# Side-chain swaps in an antibody Fv against an ABM domain-containing protein

The target, an ABM domain-containing protein from Pseudomonadota: MPNDLVIIALVQAKPGHERALVQAQAKLVQVVREQPGCISYELHEAIDQPGRVVFFERWLDRTSWERHMRGGHMDAFRANAGPLIGAFELLQLRQVA

The starting Fv: VH: QVQLQESGPGLVKPSETLSLTCTVSGFSIRYYRVHWVRQAPGKGLEWLGVIISSRRVDYNTPFTSRLTISVDTSKNQFSLKLSSVTAADTAVYYCARTTPEGLGHWGQGTLVTVSS VL: EIVLTQSPDFQSVTPKEKVTITCRASQSVSGGMHWYQQKPDQSPKLLIKHTSELVSGIPSRFSGSGSGTDFTLTINSLEAEDAATYYCQQKDGNRRTFGQGTKLEIK

A model of the two together, with the target as the first chain:
Amino acid sequence: MPNDLVIIALVQAKPGHERALVQAQAKLVQVVREQPGCISYELHEAIDQPGRVVFFERWLDRTSWERHMRGGHMDAFRANAGPLIGAFELLQLRQVA
Amino acid sequence: QVQLQESGPGLVKPSETLSLTCTVSGFSIRYYRVHWVRQAPGKGLEWLGVIISSRRVDYNTPFTSRLTISVDTSKNQFSLKLSSVTAADTAVYYCARTTPEGLGHWGQGTLVTVSS
Amino acid sequence: EIVLTQSPDFQSVTPKEKVTITCRASQSVSGGMHWYQQKPDQSPKLLIKHTSELVSGIPSRFSGSGSGTDFTLTINSLEAEDAATYYCQQKDGNRRTFGQGTKLEIK
Repeated sequence: MPNDLVIIALVQAKPGHERALVQAQAKLVQVVREQPGCISYELHEAIDQPGRVVFFERWLDRTSWERHMRGGHMDAFRANAGPLIGAFELLQLRQVA
Repeated sequence: QVQLQESGPGLVKPSETLSLTCTVSGFSIRYYRVHWVRQAPGKGLEWLGVIISSRRVDYNTPFTSRLTISVDTSKNQFSLKLSSVTAADTAVYYCARTTPEGLGHWGQGTLVTVSS
Repeated sequence: EIVLTQSPDFQSVTPKEKVTITCRASQSVSGGMHWYQQKPDQSPKLLIKHTSELVSGIPSRFSGSGSGTDFTLTINSLEAEDAATYYCQQKDGNRRTFGQGTKLEIK
């Protein structure tokens, strides 16, 4: 859909925290998929790089995604899992084709 | 405040299409997921499918060839159509909206009997 | 597909007793187990989410536990109004699966 918001988040765990971070991220996926306006929410792990993941998300609109990002579930996740994150990049995208 | 109400015919003939409507209030149907669940008399709950944020529909596998779930945002309604019905499709049909972790808001249900 | 098997199918119970209902999944359930109560001629009512989280407004005599494939719903000091059918439910992505139900009746 041309108005859907696409999110790609690229995350690298700190050394030694790969499994703990991925486990926390997997639990987060179960909650976020049920958030209003979430169309899809996928967690992908790099085949050859432990602790490297990509979130691939599709949201009805930016408002619903921003509401999710401000939600208590994200506050809890950042408090619990944020210290385990070594690198983070987030892209807000529009599907062209 | 959140309410869901199923409606449709009480009786459907074999081989015909069962059509139901879930009318909702207290939330924006564009943003929420609505599930259909049925329960044959004296039997357990059977999940039929879900429409996700007025976009994608996932069906329970046995129903993929007969079941259509849709939304009409102008009418604040979700719909279910089940084609080629038999007596085995006699059930109470519920629509339900999720909370983050479960089906927390249910309609009262509507009985559909499949009989000649 | 994950199959949920509840035990027992039926139990006749006396008020104030402790009642335990089990739910076994054919595969490990990472998203936890949800529990519903259904009284005759009523819609199901969510009691427990995420295995052990009591839904707001549900009496504290209800509790849930378990992990992996084995889950339980416990009613401490049963009340007459708890006579109902109880269902466990898991989700797998967007899909839901219900157990076959456990009917509790008062002696």

The site centers on the target stretch from Q30 to E42, which runs from a helix through a loop into a strand. Target M1, D4, L60, D61 and S64 lie alongside. Numbering is sequential along each chain, rather than by an antibody scheme.

All structures and binding effects here are computed, not measured, and may be mistaken. Each mutant is made from, and compared with, the best design so far, called the working design.

## 1. VH position 55

Swapping R to N at position 55 of VH is predicted to be strongly deleterious. The arginine lies against target M1 and I39 and forms a salt bridge with D4. Asparagine probably lacks the reach and charge to replace it, though the mutant cannot be placed reliably on the target.

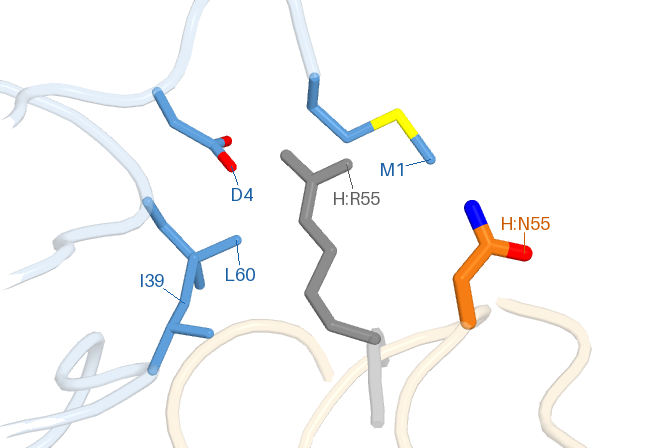
VH R to N at position 55, overlaid on the earlier pose, with the old side chain gray, the new one orange and target M1, D4, I39 and L60 blue. Only one of the repeated predictions is pictured each time, with dashes for its possible hydrogen bonds; the discussion ignores those that don't recur across predictions.

## 2. VH positions 33 and 101

Two VH swaps, R to M at position 33 and E to V at position 101, are together predicted to be strongly deleterious. VH R33 hydrogen-bonds to the backbone of the target's own R33, while VH E101 has no consistent contact. Methionine's side chain cannot donate that bond, but without a dependable pose or separate swaps, the cause stays open.

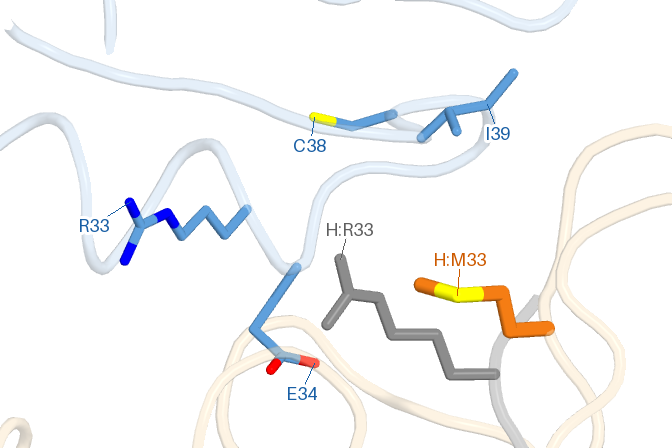
VH R to M at position 33, with target R33, E34, C38 and I39.

## 3. VL position 93

In VL, G to Y at position 93 is predicted to be beneficial. Glycine only grazes target R33. Tyrosine rests against target R33, S40 and E42 and hydrogen-bonds to the backbone of Y41, apparently using surface that glycine leaves uncovered. This mutant becomes the working design.

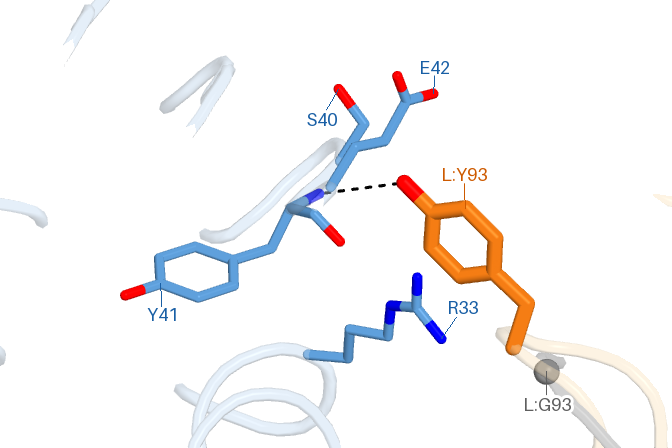
VL G to Y at position 93, with target R33, S40, Y41 and E42.

## 4. VL position 31

The swap of G to N at position 31 of VL is predicted to be neutral. A faint contact with target Q30 becomes packing and a hydrogen bond. The bond may merely repay the cost of taking two amides out of water. Glycine stays.

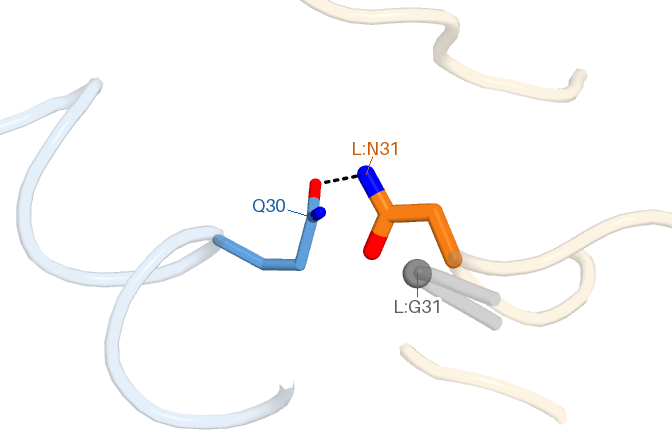
VL G to N at position 31, beside target Q30.

## 5. VH position 98

Changing T to S at position 98 of VH is predicted to be beneficial. Threonine hydrogen-bonds to target E34 in the starting design but only brushes it in the working design. Serine restores the bond, perhaps because its hydroxyl turns more freely without the neighboring methyl. VH R33 also gains a salt bridge to target E34 while losing a backbone bond to C38. The swap is kept.

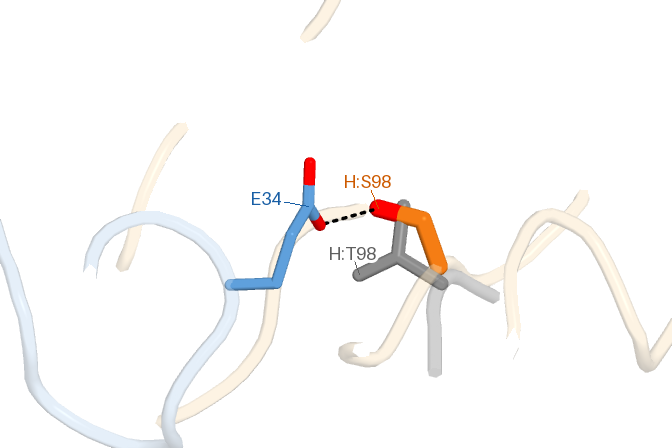
VH T to S at position 98, beside target E34.

## 6. VH positions 31 and 56

Combining Y to A at position 31 with R to K at position 56, both in VH, is predicted to be strongly deleterious. The tyrosine contacts target L60 and hydrogen-bonds to D61 and, backbone to backbone, G37. The arginine only skims target I39 and S40. No trustworthy pose emerges, and losing the ring is a plausible but unisolated cause.

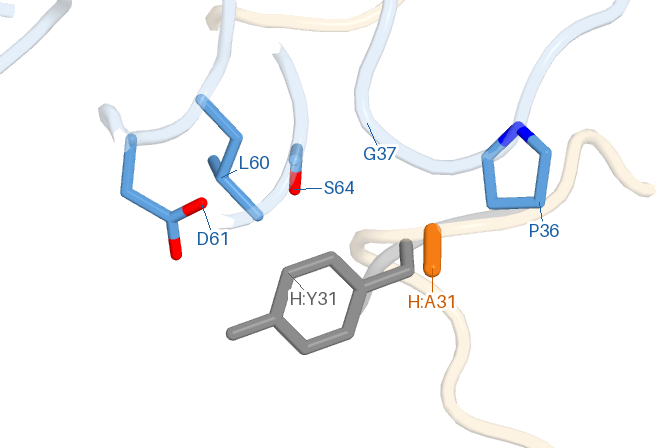
VH Y to A at position 31, overlaid on the earlier pose, with target P36, G37, L60, D61 and S64.

## 7. VL positions 52 and 94

The VL pair S to N at position 52 and N to D at position 94 is predicted to be strongly beneficial. Neither old residue makes a stable target contact, nor does VL N52, and VL D94 sits near the like charge of target E34. Elsewhere, VH Y31 gains packing against target P36 and G37, and VH R33 trades its salt bridge with target E34 for a backbone bond to C38. These contacts do not readily explain so large a gain. Both swaps are carried forward.

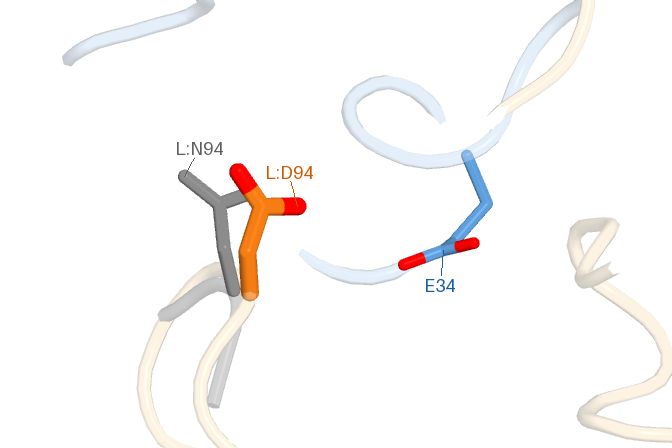
VL N to D at position 94, near target E34.

## 8. VH position 31

Made alone, Y to N at position 31 of VH is predicted to be deleterious. The backbone bond to target G37 survives, but packing against P36, G37 and L60 disappears, as does the bond to D61. The tyrosine side chain itself therefore seems to matter, and it stays.

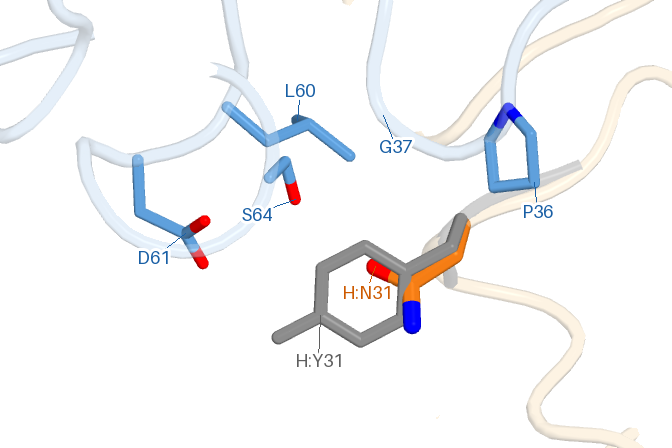
VH Y to N at position 31, with target P36, G37, L60, D61 and S64.

## 9. VL positions 31 and 93

A VL mutant with G to N at position 31 and Y to R at position 93 is predicted to be neutral. The asparagine meets target Q30. The arginine loses tyrosine's bond to the target Y41 backbone but still lies against target R33, despite their like charges. That packing may count for more than the bond. Neither swap is kept.

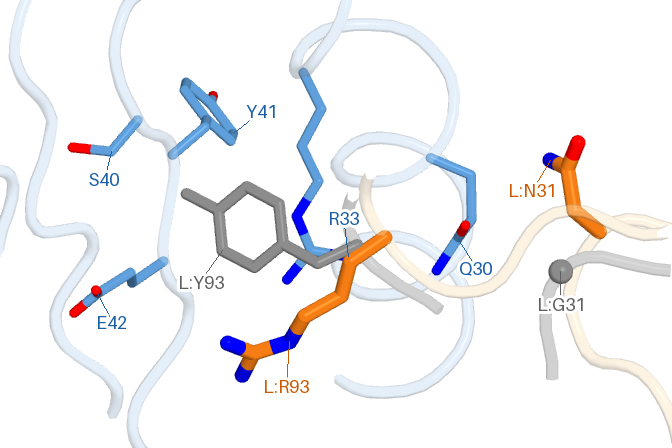
VL Y to R at position 93 and G to N at position 31, with target Q30, R33 and Y41.

## 10. VH position 52 and VL position 30

Pairing I to L at position 52 of VH with S to F at position 30 of VL is predicted to be strongly deleterious. Leucine keeps the contact with target L60 and adds I39, while phenylalanine just reaches target Q30, where serine had no lasting contact. However, VL Y93 loses its hold on target R33 and Y41, and VH Y31 its packing against G37. These indirect losses may outweigh the local gains.

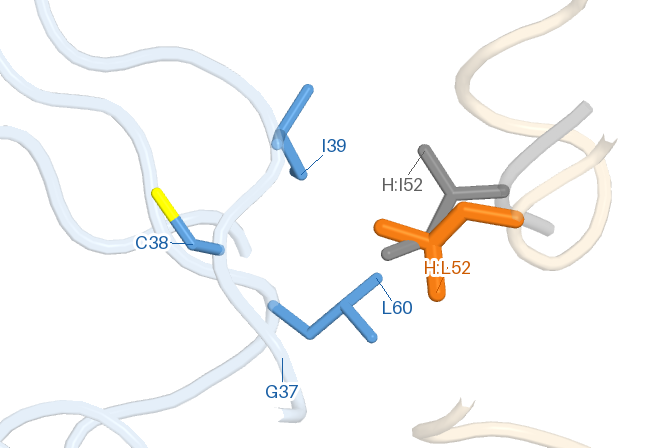
VH I to L at position 52, with target G37, C38, I39 and L60.

## 11. VH positions 31 and 33

In VH, Y to D at position 31 plus R to Q at position 33 is predicted to be strongly deleterious. Aspartate retains only a trace of tyrosine's contact with target P36 and G37. Glutamine keeps the backbone bond to target R33 but loses those to C38 and I39. The Fv shifts, and new bonds from VL H34 and H50 to target Q30 apparently fail to compensate.

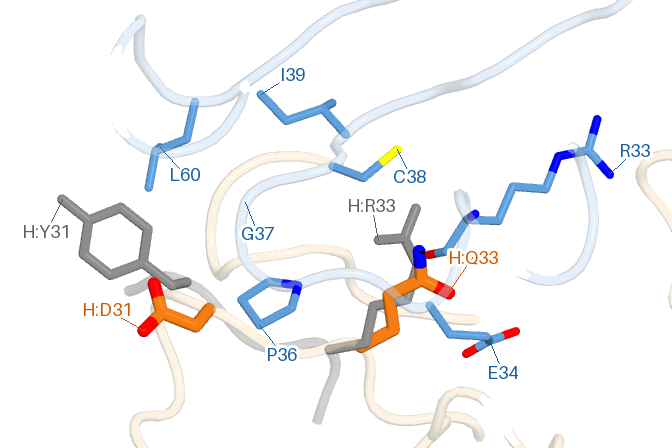
VH Y to D at position 31 and R to Q at position 33, with target R33, P36, G37, C38 and I39.

## 12. VH position 52 and VL position 31

With I to V at position 52 of VH and G to L at position 31 of VL, the effect is predicted to be strongly deleterious. Valine contacts target I39 instead of L60, and leucine firms up glycine's slight contact with target Q30. VH R33 loses its backbone bonds to target C38 and I39, a possibly costly change that either swap could cause.

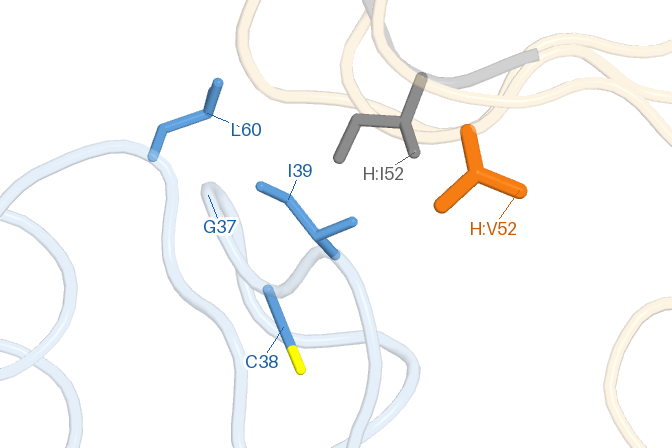
VH I to V at position 52, with target G37, C38, I39 and L60.

## 13. VH position 53

Swapping S to T at position 53 of VH is predicted to be deleterious. Serine sits against target L60, whereas threonine meets G37. VH Y31 loses its packing with target P36 and G37, and VH I52 with L60, suggesting that the added methyl crowds this corner.

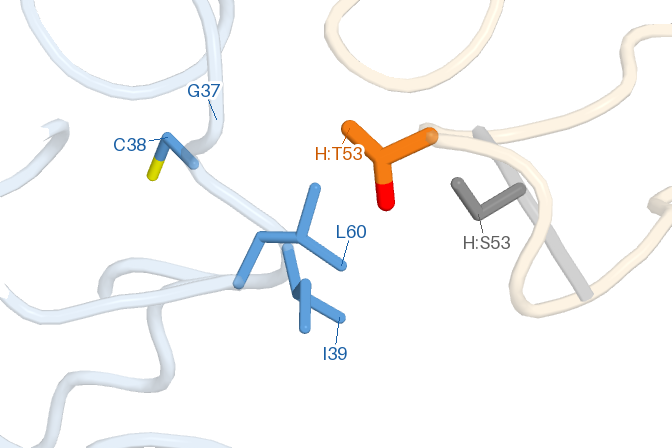
VH S to T at position 53, with target G37, C38, I39 and L60.

## 14. VH position 99 and VL position 91

Together, T to V at position 99 of VH and K to R at position 91 of VL are predicted to be strongly deleterious. Valine, like threonine, hardly reaches target E34. Arginine preserves lysine's salt bridge to E34 and adds hydrogen bonds to target Q30. Yet VH Y31, R33 and I52 lose contacts with target G37, I39 and L60 respectively, which may cost more.

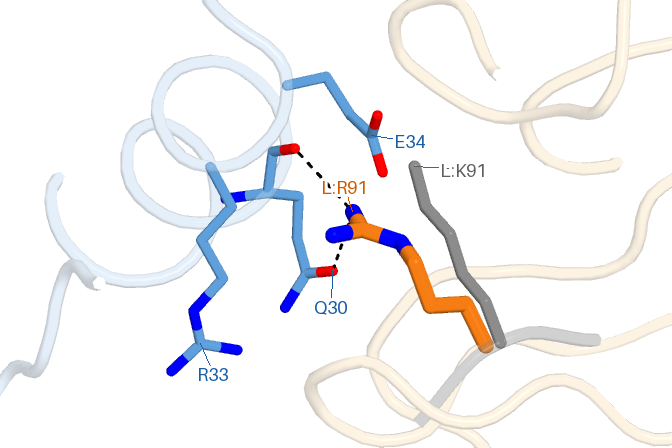
VL K to R at position 91, with target Q30, R33 and E34.

## 15. VH position 32

The single swap of Y to T at position 32 of VH is predicted to be strongly deleterious. Tyrosine lies against target P36, and aromatic rings generally pair well with proline. Threonine, probably too short, makes no persistent contact. VH P100 also loses its packing against target V31.

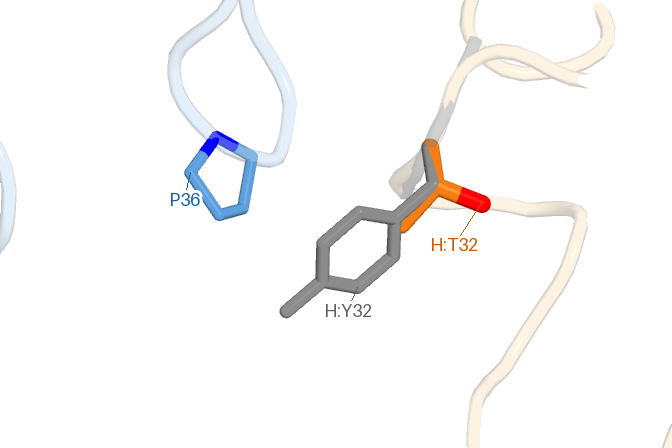
VH Y to T at position 32, beside target P36.

## 16. VL position 96

In VL, R to H at position 96 is predicted to be deleterious. A salt bridge with target E34 dwindles to a marginal contact, as might be expected of a shorter, mostly uncharged side chain. VH R30 also loses its salt bridge to target D61. The working design keeps arginine.

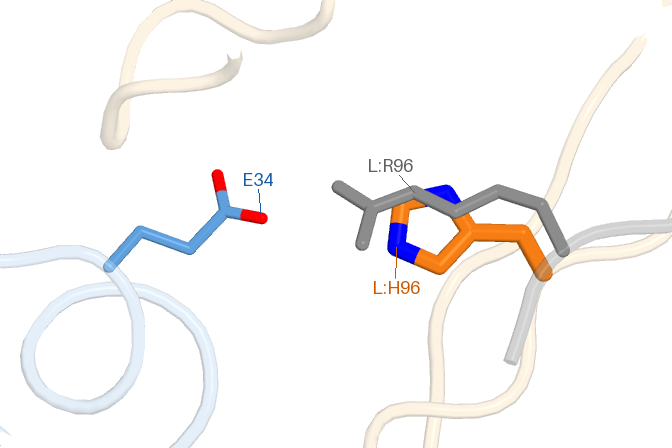
VL R to H at position 96, beside target E34.

## What the predictions favor

The best design overall is mutant 7: VH: QVQLQESGPGLVKPSETLSLTCTVSGFSIRYYRVHWVRQAPGKGLEWLGVIISSRRVDYNTPFTSRLTISVDTSKNQFSLKLSSVTAADTAVYYCARSTPEGLGHWGQGTLVTVSS VL: EIVLTQSPDFQSVTPKEKVTITCRASQSVSGGMHWYQQKPDQSPKLLIKHTNELVSGIPSRFSGSGSGTDFTLTINSLEAEDAATYYCQQKDYDRRTFGQGTKLEIK

It carries T to S at position 98 of VH and, in VL, S to N at position 52, G to Y at position 93 and N to D at position 94. Its predicted binding is far better than that of the starting Fv, and its interface is modelled with confidence.

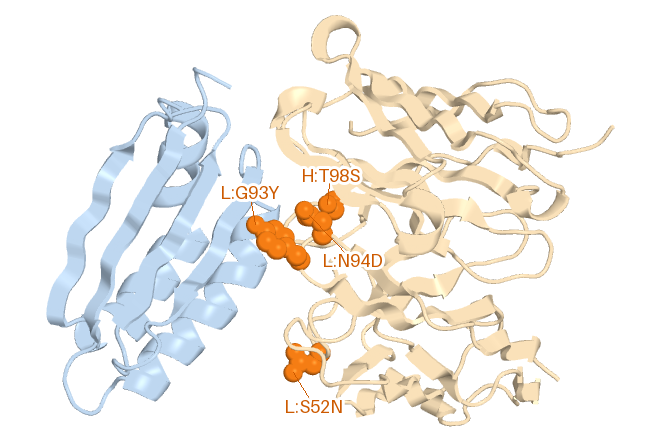
The final complex, with the target pale blue, the Fv pale orange and side chains that differ from the start as orange spheres.

The predictions favor aromatic side chains at VH 31 and 32, covering target P36, and arginine at VH 33 to bond with the nearby target backbone. They favor positive partners for the target's acids: VH R55 for D4, VH R30 for D61, and VL K91 and R96 for E34, which also accepts a hydrogen bond from the small VH S98. VL 93 appears to need a side chain large enough to lie against target R33. VL N52 and D94 are favored as a pair, for unclear reasons.

The predictions argue against shrinking those VH tyrosines or giving up the charge at VH 55 or VL 96. Near target L60, they favor keeping VH I52 and S53, since even conservative swaps fare worse, although position 52 is only changed alongside other swaps. Extra contact with target Q30 brings no predicted gain in any mutant that makes it.